# Substitutions in a minibinder against a bacterial DUF35 domain-containing protein

Target sequence: MTLLERDPHAPPIWQGSVPITNRYTFGLAGERFFQAIKEQGRILGTHCTNCMHTYVPAATFCERCLNQLDDWIDVGTVGEIVTYTLLSVNFDGSPKTSPELVAFIRLGDGGLIHRIAEVNSEPVFIGMQVEAVFRPPAERQGSILDIAYFKPYP

Starting binder, 87 residues: GRELSEEEIRAIARTLALWASEEPVDDLLLIMNILMHSHSEEAFERIVEIFRNSFGISEEEGREYARRFLRELIRNGFSTEWERFLQ

This is the structural model for those sequences.
Amino acid sequence: MTLLERDPHAPPIWQGSVPITNRYTFGLAGERFFQAIKEQGRILGTHCTNCMHTYVPAATFCERCLNQLDDWIDVGTVGEIVTYTLLSVNFDGSPKTSPELVAFIRLGDGGLIHRIAEVNSEPVFIGMQVEAVFRPPAERQGSILDIAYFKPYP
Amino acid sequence: GRELSEEEIRAIARTLALWASEEPVDDLLLIMNILMHSHSEEAFERIVEIFRNSFGISEEEGREYARRFLRELIRNGFSTEWERFLQ
């Protein structure tokens, strides 16, 4: 599919009512998950003691046993690269001015998709540890973008 | 959040490589984290809204763009639970 160019007048980030939207989009657990990122710079998961699985983003119900989850775990801000891709070309085939590295980053037993930055001279690899870098509190809007990127750890 | 297999995680990476542009990486991050967490009608409508805002297009165009994105994701090996939105 030929992809559209971004509207140059579009806001740099989505501007909706983030806490209410997170509840409708991600459920009640999702609302708390994003609130913890925004207000505390903490990444939480919900843990199912029956299935021994910690959901990130936090889930209201266990996918396996359907129990409602109320065991909240701070999964820390250091995760592991499971897979990545380098976004080095525009849709028209021209090179990007600033290539971006995007990864699935495991946290708990789940994960997040986010950009990797501060990669200096060494290439990333599967299994590499990375740590969340959060936007300043005043810039946080309650979305996954409150994390600015993940960087190599240590 | 749903449990993703390694094959589904790789499908995400392949789909991102096809859909990258200079401007929508932030929007792609929003969309992908929604797709990994939820398959509700509200989640789909949120994805449509993100595409509409990012590209300045009509609701009908945004829905078709979102469906094309989901078709590519499913073709690359992602879950079929999203197929109900392709009707």

The site on this DUF35 domain-containing protein spans a largely nonpolar strand surface, including Thr83, Phe104, Leu112 and Ile113, and helical residues such as Thr21, Phe26 and Leu145. Target Glu63, Arg64 and Arg115 add charged groups. All structures and effects on binding described here are computed, not measured. Each mutant is compared with the parent sequence, the best design up to that point.

## p.Ala13Ser

Predicted affinity is essentially unchanged by p.Ala13Ser, and the parent sequence stays. In binder helix 1, Ala13 only grazes target Thr83 and Thr85. Ser13 hydrogen-bonds to both, but binder Glu3 and His37 each lose a hydrogen bond, which may offset the gain.

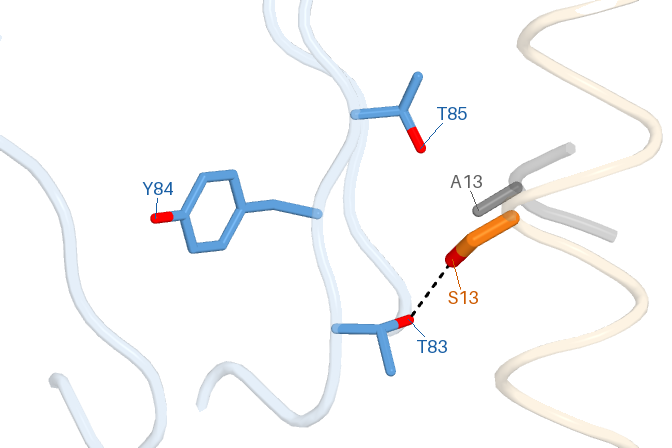
p.Ala13Ser, with the old side chain gray, the new one orange, and target Thr83, Tyr84 and Thr85 blue. Here and below, any dashes link polar atoms that lie close in one sampled model; the text goes by what most predictions agree on, which may be fewer bonds.

## p.Val25Ala + p.Leu30Gln + p.Tyr65Ala

This mutant is far inferior by the score and is dropped. In the parent, Val25 and Leu30 of helix 2 rest against target Glu100 and Leu145, and Tyr65 of helix 4 against target Met1. The mutant has no reliable modelled complex. Lost nonpolar surface is a plausible cause, though no single substitution can be blamed.

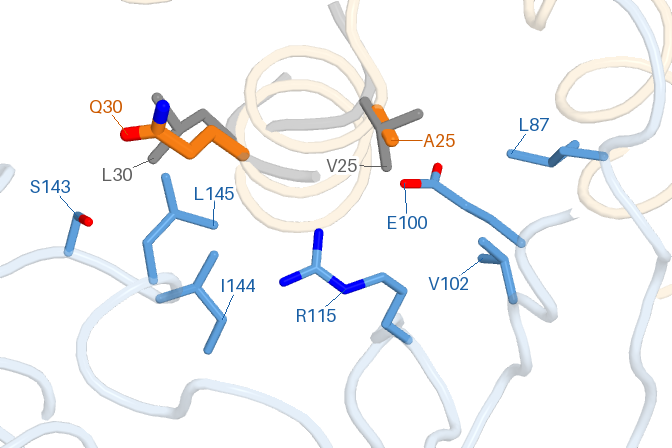
p.Val25Ala and p.Leu30Gln near target Leu87, Glu100 and Leu145.

## p.Leu29Tyr

With p.Leu29Tyr, predicted affinity is much lower, so leucine stays. Leu29 in binder helix 2 fits among target Ile113, His114, Arg115 and Leu145. The mutant cannot be placed with confidence, suggesting that the rigid, hydroxyl-bearing ring fits this space poorly.

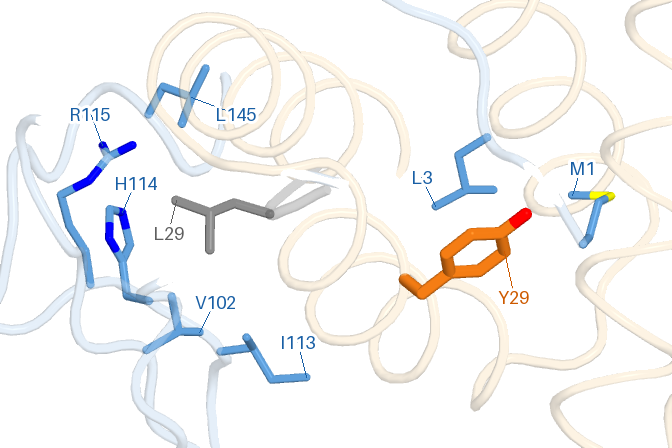
p.Leu29Tyr laid onto the parent pose, with target Ile113, His114, Arg115 and Leu145.

## p.Asp27Glu

The p.Asp27Glu mutant scores about level with the parent sequence and is not kept. Either acid at this helix 2 position forms a salt bridge with target Arg6, so the extra methylene appears to matter little.

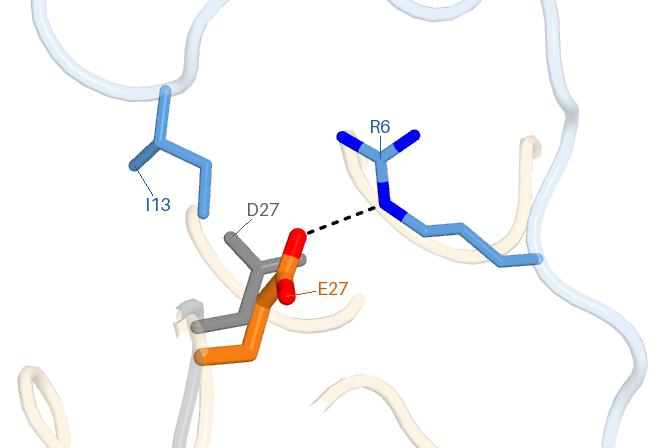
p.Asp27Glu beside target Arg6 and Ile13.

## p.Glu3Asn + p.Glu42Tyr + p.Arg46Tyr

Predicted affinity is far lower for this combination, which is discarded. In the binder's N-terminal loop, Asn3 still touches target His53 but loses the glutamate's salt bridge to target Arg64 and hydrogen bonds to His53 and Glu63. In helix 3, Tyr42 gives up contact with target Tyr24, while Tyr46 exchanges target Trp14 and Thr21 for Ile20 and Thr25. The lost polar interactions probably contribute, but their effects are not separated.

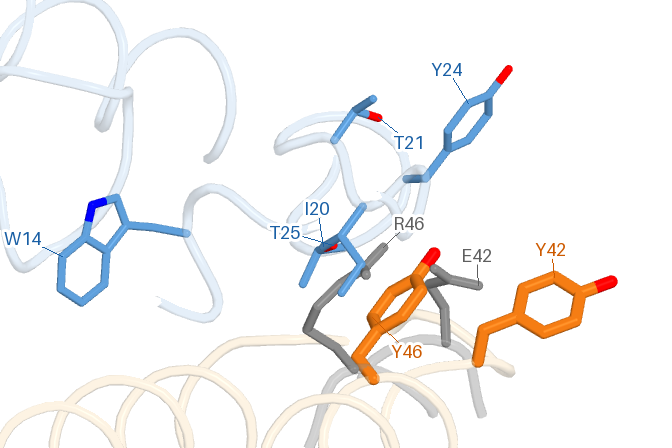
p.Glu42Tyr and p.Arg46Tyr near target Trp14, Ile20, Thr21, Tyr24 and Thr25.

## p.Leu29Phe

By the score, p.Leu29Phe is greatly inferior, and the parent sequence stands. No dependable pose replaces the leucine's packing between target Ile113 and Leu145. Because phenylalanine lacks tyrosine's hydroxyl, ring bulk or shape is the likelier problem for both.

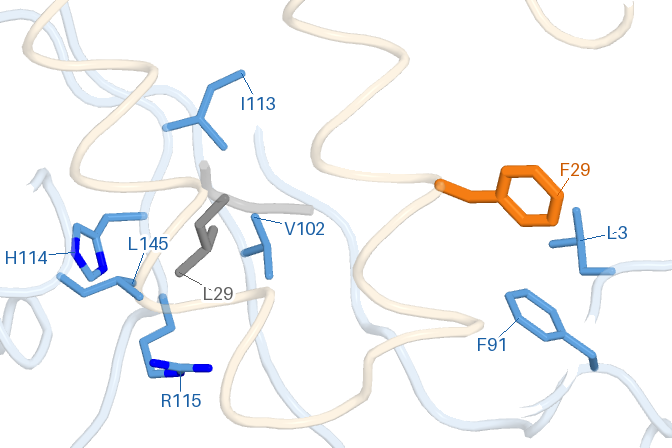
p.Leu29Phe laid onto the parent pose, with target Ile113, His114, Arg115 and Leu145.

## p.Arg46Trp

The p.Arg46Trp substitution lowers predicted affinity and is not retained. Binder Arg46 lies against target Trp14 and hydrogen-bonds to Thr21, whereas tryptophan contacts target Pro19, Ile20 and Thr25. Like tyrosine here, it loses Thr21, suggesting that a flexible polar side chain suits this patch better.

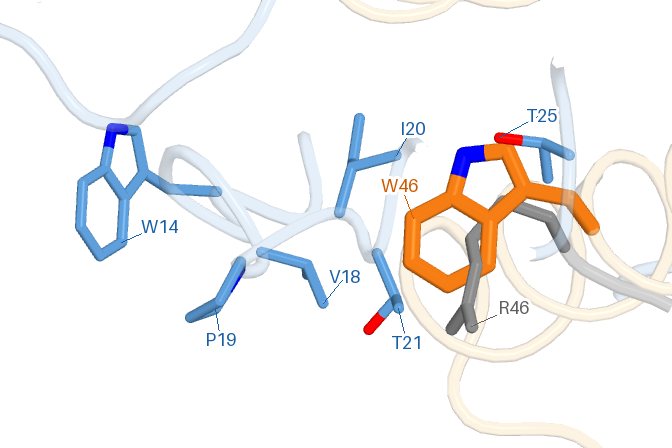
p.Arg46Trp with target Trp14, Pro19, Ile20, Thr21 and Thr25.

## p.Glu23Met

The p.Glu23Met mutant is superior by the score and becomes the parent sequence. This binder loop position is peripheral: glutamate skims target Arg6, and methionine skims target Phe91. Elsewhere, binder Glu3, Met36 and His37 gain packing against target Tyr55, Pro57 and Phe33, respectively, while other contacts disappear. The local contacts do not explain the improvement.

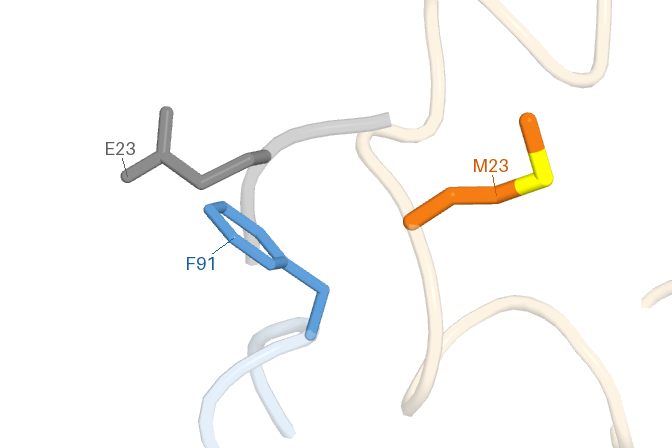
p.Glu23Met near target Phe91, with the old binder laid onto the new pose.

## p.Pro24Ser

Little changes in predicted affinity with p.Pro24Ser, so proline remains. In the loop before binder helix 2, Pro24 leans on target Phe91, while serine makes no persistent contact. That packing therefore seems dispensable.

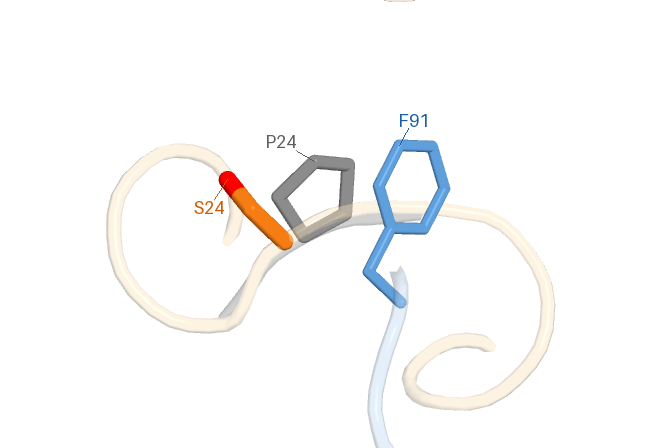
p.Pro24Ser beside target Phe91.

## p.Ala13Leu

Predicted affinity is higher with p.Ala13Leu, which is carried forward. Alanine scarcely reaches target Thr85, but leucine extends from helix 1 across target Thr83, Tyr84, Thr85, Val102 and Ile113. As serine brought no benefit, covering these strands with a larger nonpolar side chain appears more useful than adding hydrogen bonds.

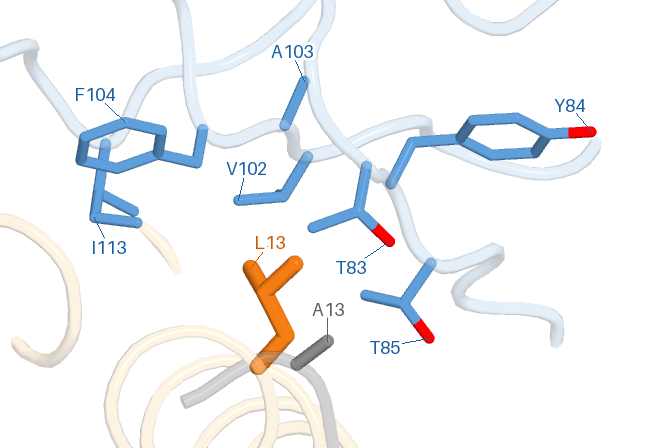
p.Ala13Leu with target Thr83, Tyr84, Thr85, Val102 and Ile113.

## p.Glu49Ala

The score is about the same for p.Glu49Ala, and it is not adopted. Neither residue at this helix 3 position keeps a steady contact with the target, consistent with a minor role.

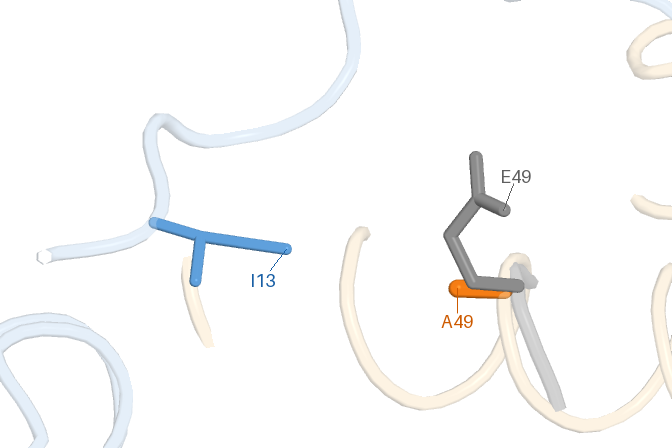
p.Glu49Ala with target Ile13.

## p.Leu13Met

The p.Leu13Met mutant roughly matches the parent sequence in predicted affinity, and leucine is retained. Methionine preserves packing against target Tyr84, Thr85 and Val102, trading Thr83 and Ile113 for Ala103. Either sizeable nonpolar side chain seems able to cover this patch.

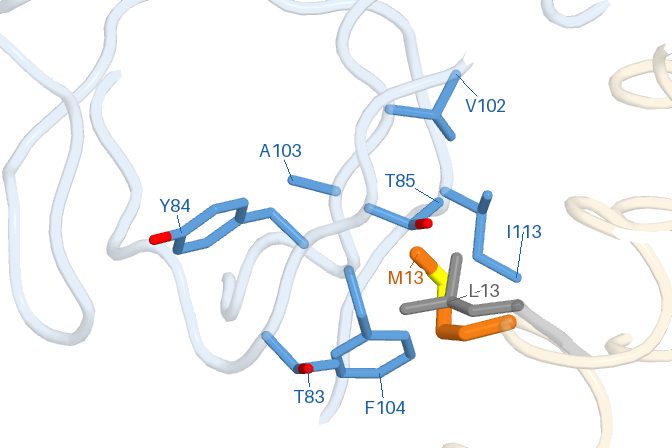
p.Leu13Met with target Tyr84, Thr85, Val102, Ala103 and Ile113.

## p.Leu4Val + p.Ile12Thr + p.His37Tyr

Together these substitutions leave the score nearly unchanged and are not kept. Val4 in the binder's N-terminal loop settles against target Phe104, which leucine only brushed. Thr12 in helix 1 keeps the contact with target Ile113. In helix 2, Tyr37 retains target Phe26 and Pro57, loses Phe34, and hydrogen-bonds to the Gly111 backbone. Largely preserved packing may explain the tolerance, although opposing effects could cancel.

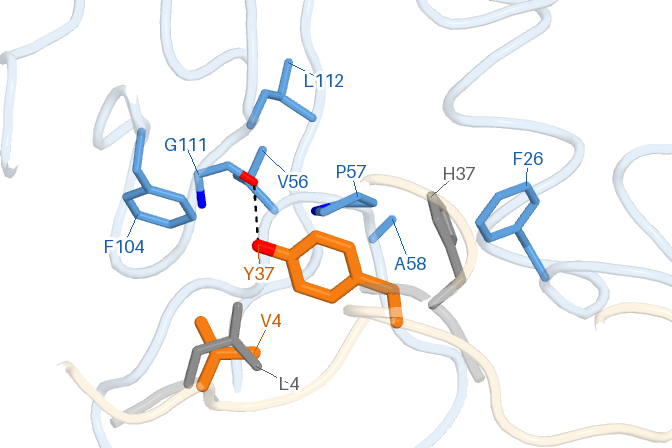
p.Leu4Val and p.His37Tyr near target Phe26, Pro57, Phe104 and Gly111.

## p.Asp26Asn

Predicted affinity holds about steady with p.Asp26Asn, and the parent sequence stays. This helix 2 residue still packs against target Leu145, while its salt bridge to target Arg115 becomes a hydrogen bond. A neutral polar partner apparently suffices.

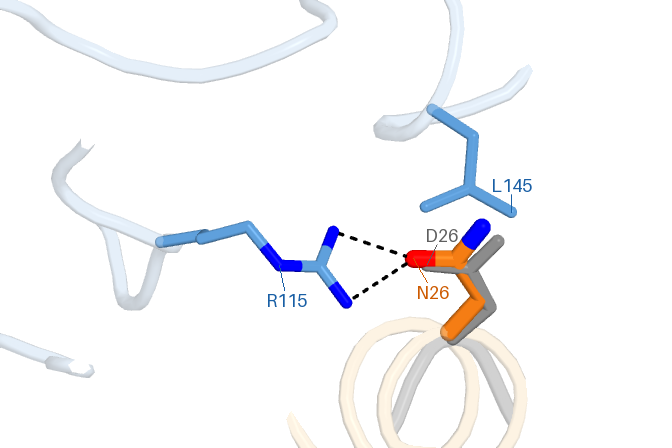
p.Asp26Asn beside target Arg115 and Leu145.

## p.Leu29Arg + p.Met36Asp + p.His37Phe

This helix 2 mutant is far inferior by the score and is rejected. In the parent, Leu29 contacts target Ile113, His114 and Leu145; Met36 covers target Pro57, Phe104, Leu112 and Ile113; and His37 meets target Phe26, Phe34 and Pro57. No trustworthy pose emerges for the mutant. Burying charges at positions 29 and 36 is probably costly, but the substitutions are not tested separately.

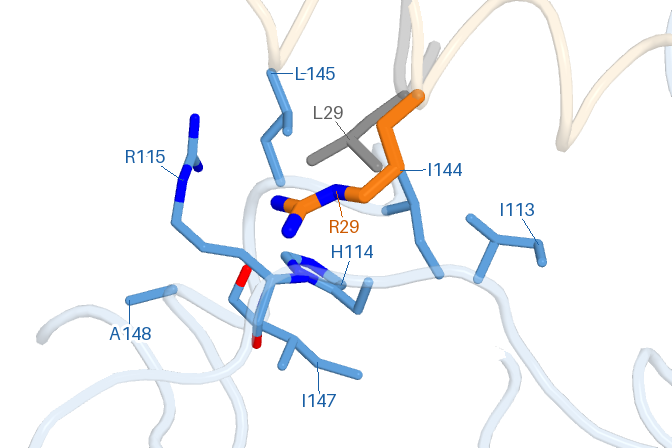
p.Leu29Arg laid onto the parent pose, with target Ile113, His114, Arg115 and Leu145.

## p.Leu16Ala + p.Glu22Lys + p.Met36Ile

This combination has higher predicted affinity and becomes the parent sequence. Ala16 in binder helix 1 gives up the leucine's contacts with target Leu87 and Val102, and loop residue 22 only grazes target Phe91 before and after. Binder Ile36 keeps target Pro57, Leu112 and Ile113 but loses Phe104.

Elsewhere, binder Arg10 gains contact with target Thr83, while binder Met32 packs against target Ile113 and binder Asn33 hydrogen-bonds to its backbone. Helix 2 may sit more favorably, though other contacts are lost and no substitution can be credited alone.

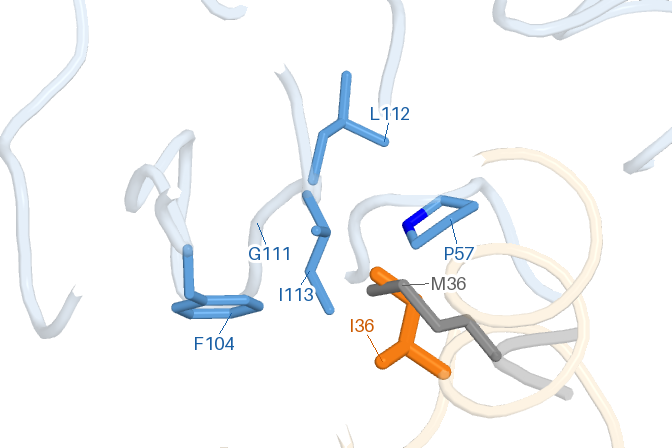
p.Met36Ile with target Pro57, Phe104, Leu112 and Ile113.

## p.Asn33Gln

By the score, p.Asn33Gln is comparable to the parent sequence and is not carried forward. The longer amide in helix 2 loses the packing and backbone hydrogen bond at target Ile113, keeps Ile144, and reaches Phe34. New contacts, including binder Ile12 against target Ile113, may compensate.

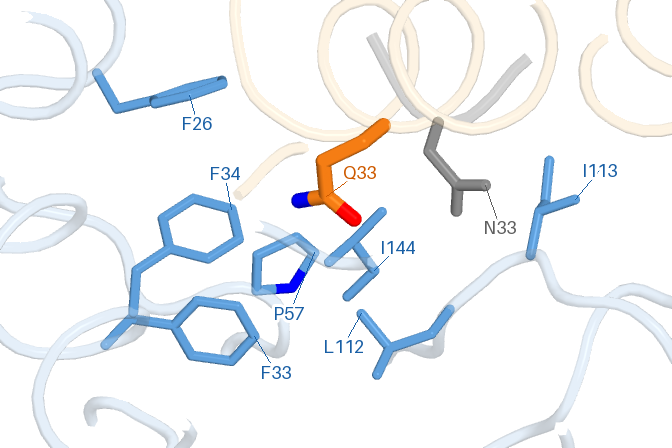
p.Asn33Gln near target Phe34, Ile113 and Ile144.

## p.Ala13Leu + p.Leu16Ala + p.Glu22Lys + p.Glu23Met + p.Met36Ile

The best design overall carries these substitutions. It is far superior to the starting binder by the score, and its interface is predicted with confidence.

Final binder sequence: GRELSEEEIRAILRTAALWASKMPVDDLLLIMNILIHSHSEEAFERIVEIFRNSFGISEEEGREYARRFLRELIRNGFSTEWERFLQ

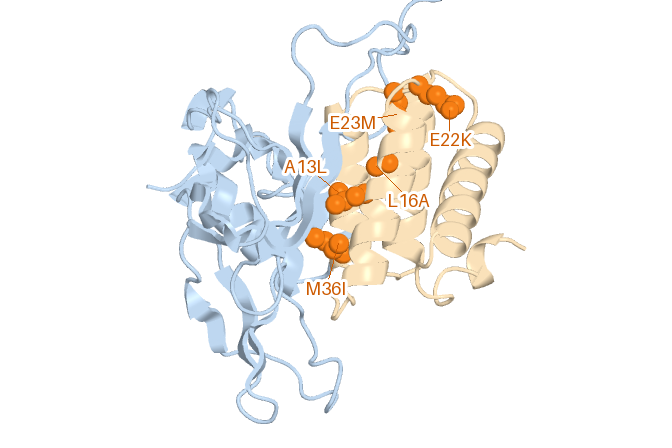
The final complex, with the target pale blue, the binder pale orange, and side chains that differ from the start as orange spheres.

## What the predictions favor

The predictions favor nonpolar, nonaromatic side chains from binder helices 1 and 2 around target Ile113. Position 13 does best with leucine or methionine, position 29 with leucine, and position 36 accommodates methionine or isoleucine. Methionine is also preferred to glutamate at loop position 23, for reasons that remain unclear.

Around this core, binder position 26 accepts aspartate or asparagine opposite target Arg115, position 33 accepts either amide, and position 37 appears to accept histidine or tyrosine against target Phe26 and Pro57. Arginine is favored at position 46, near target Thr21.

The changes to avoid are aromatic rings at binder position 29 and, less severely, tryptophan at 46. Evidence from combined substitutions also argues against charges at 29 and 36, stripping nonpolar surface from 25, 30 and 65 together, and giving up the salt bridge between binder Glu3 and target Arg64.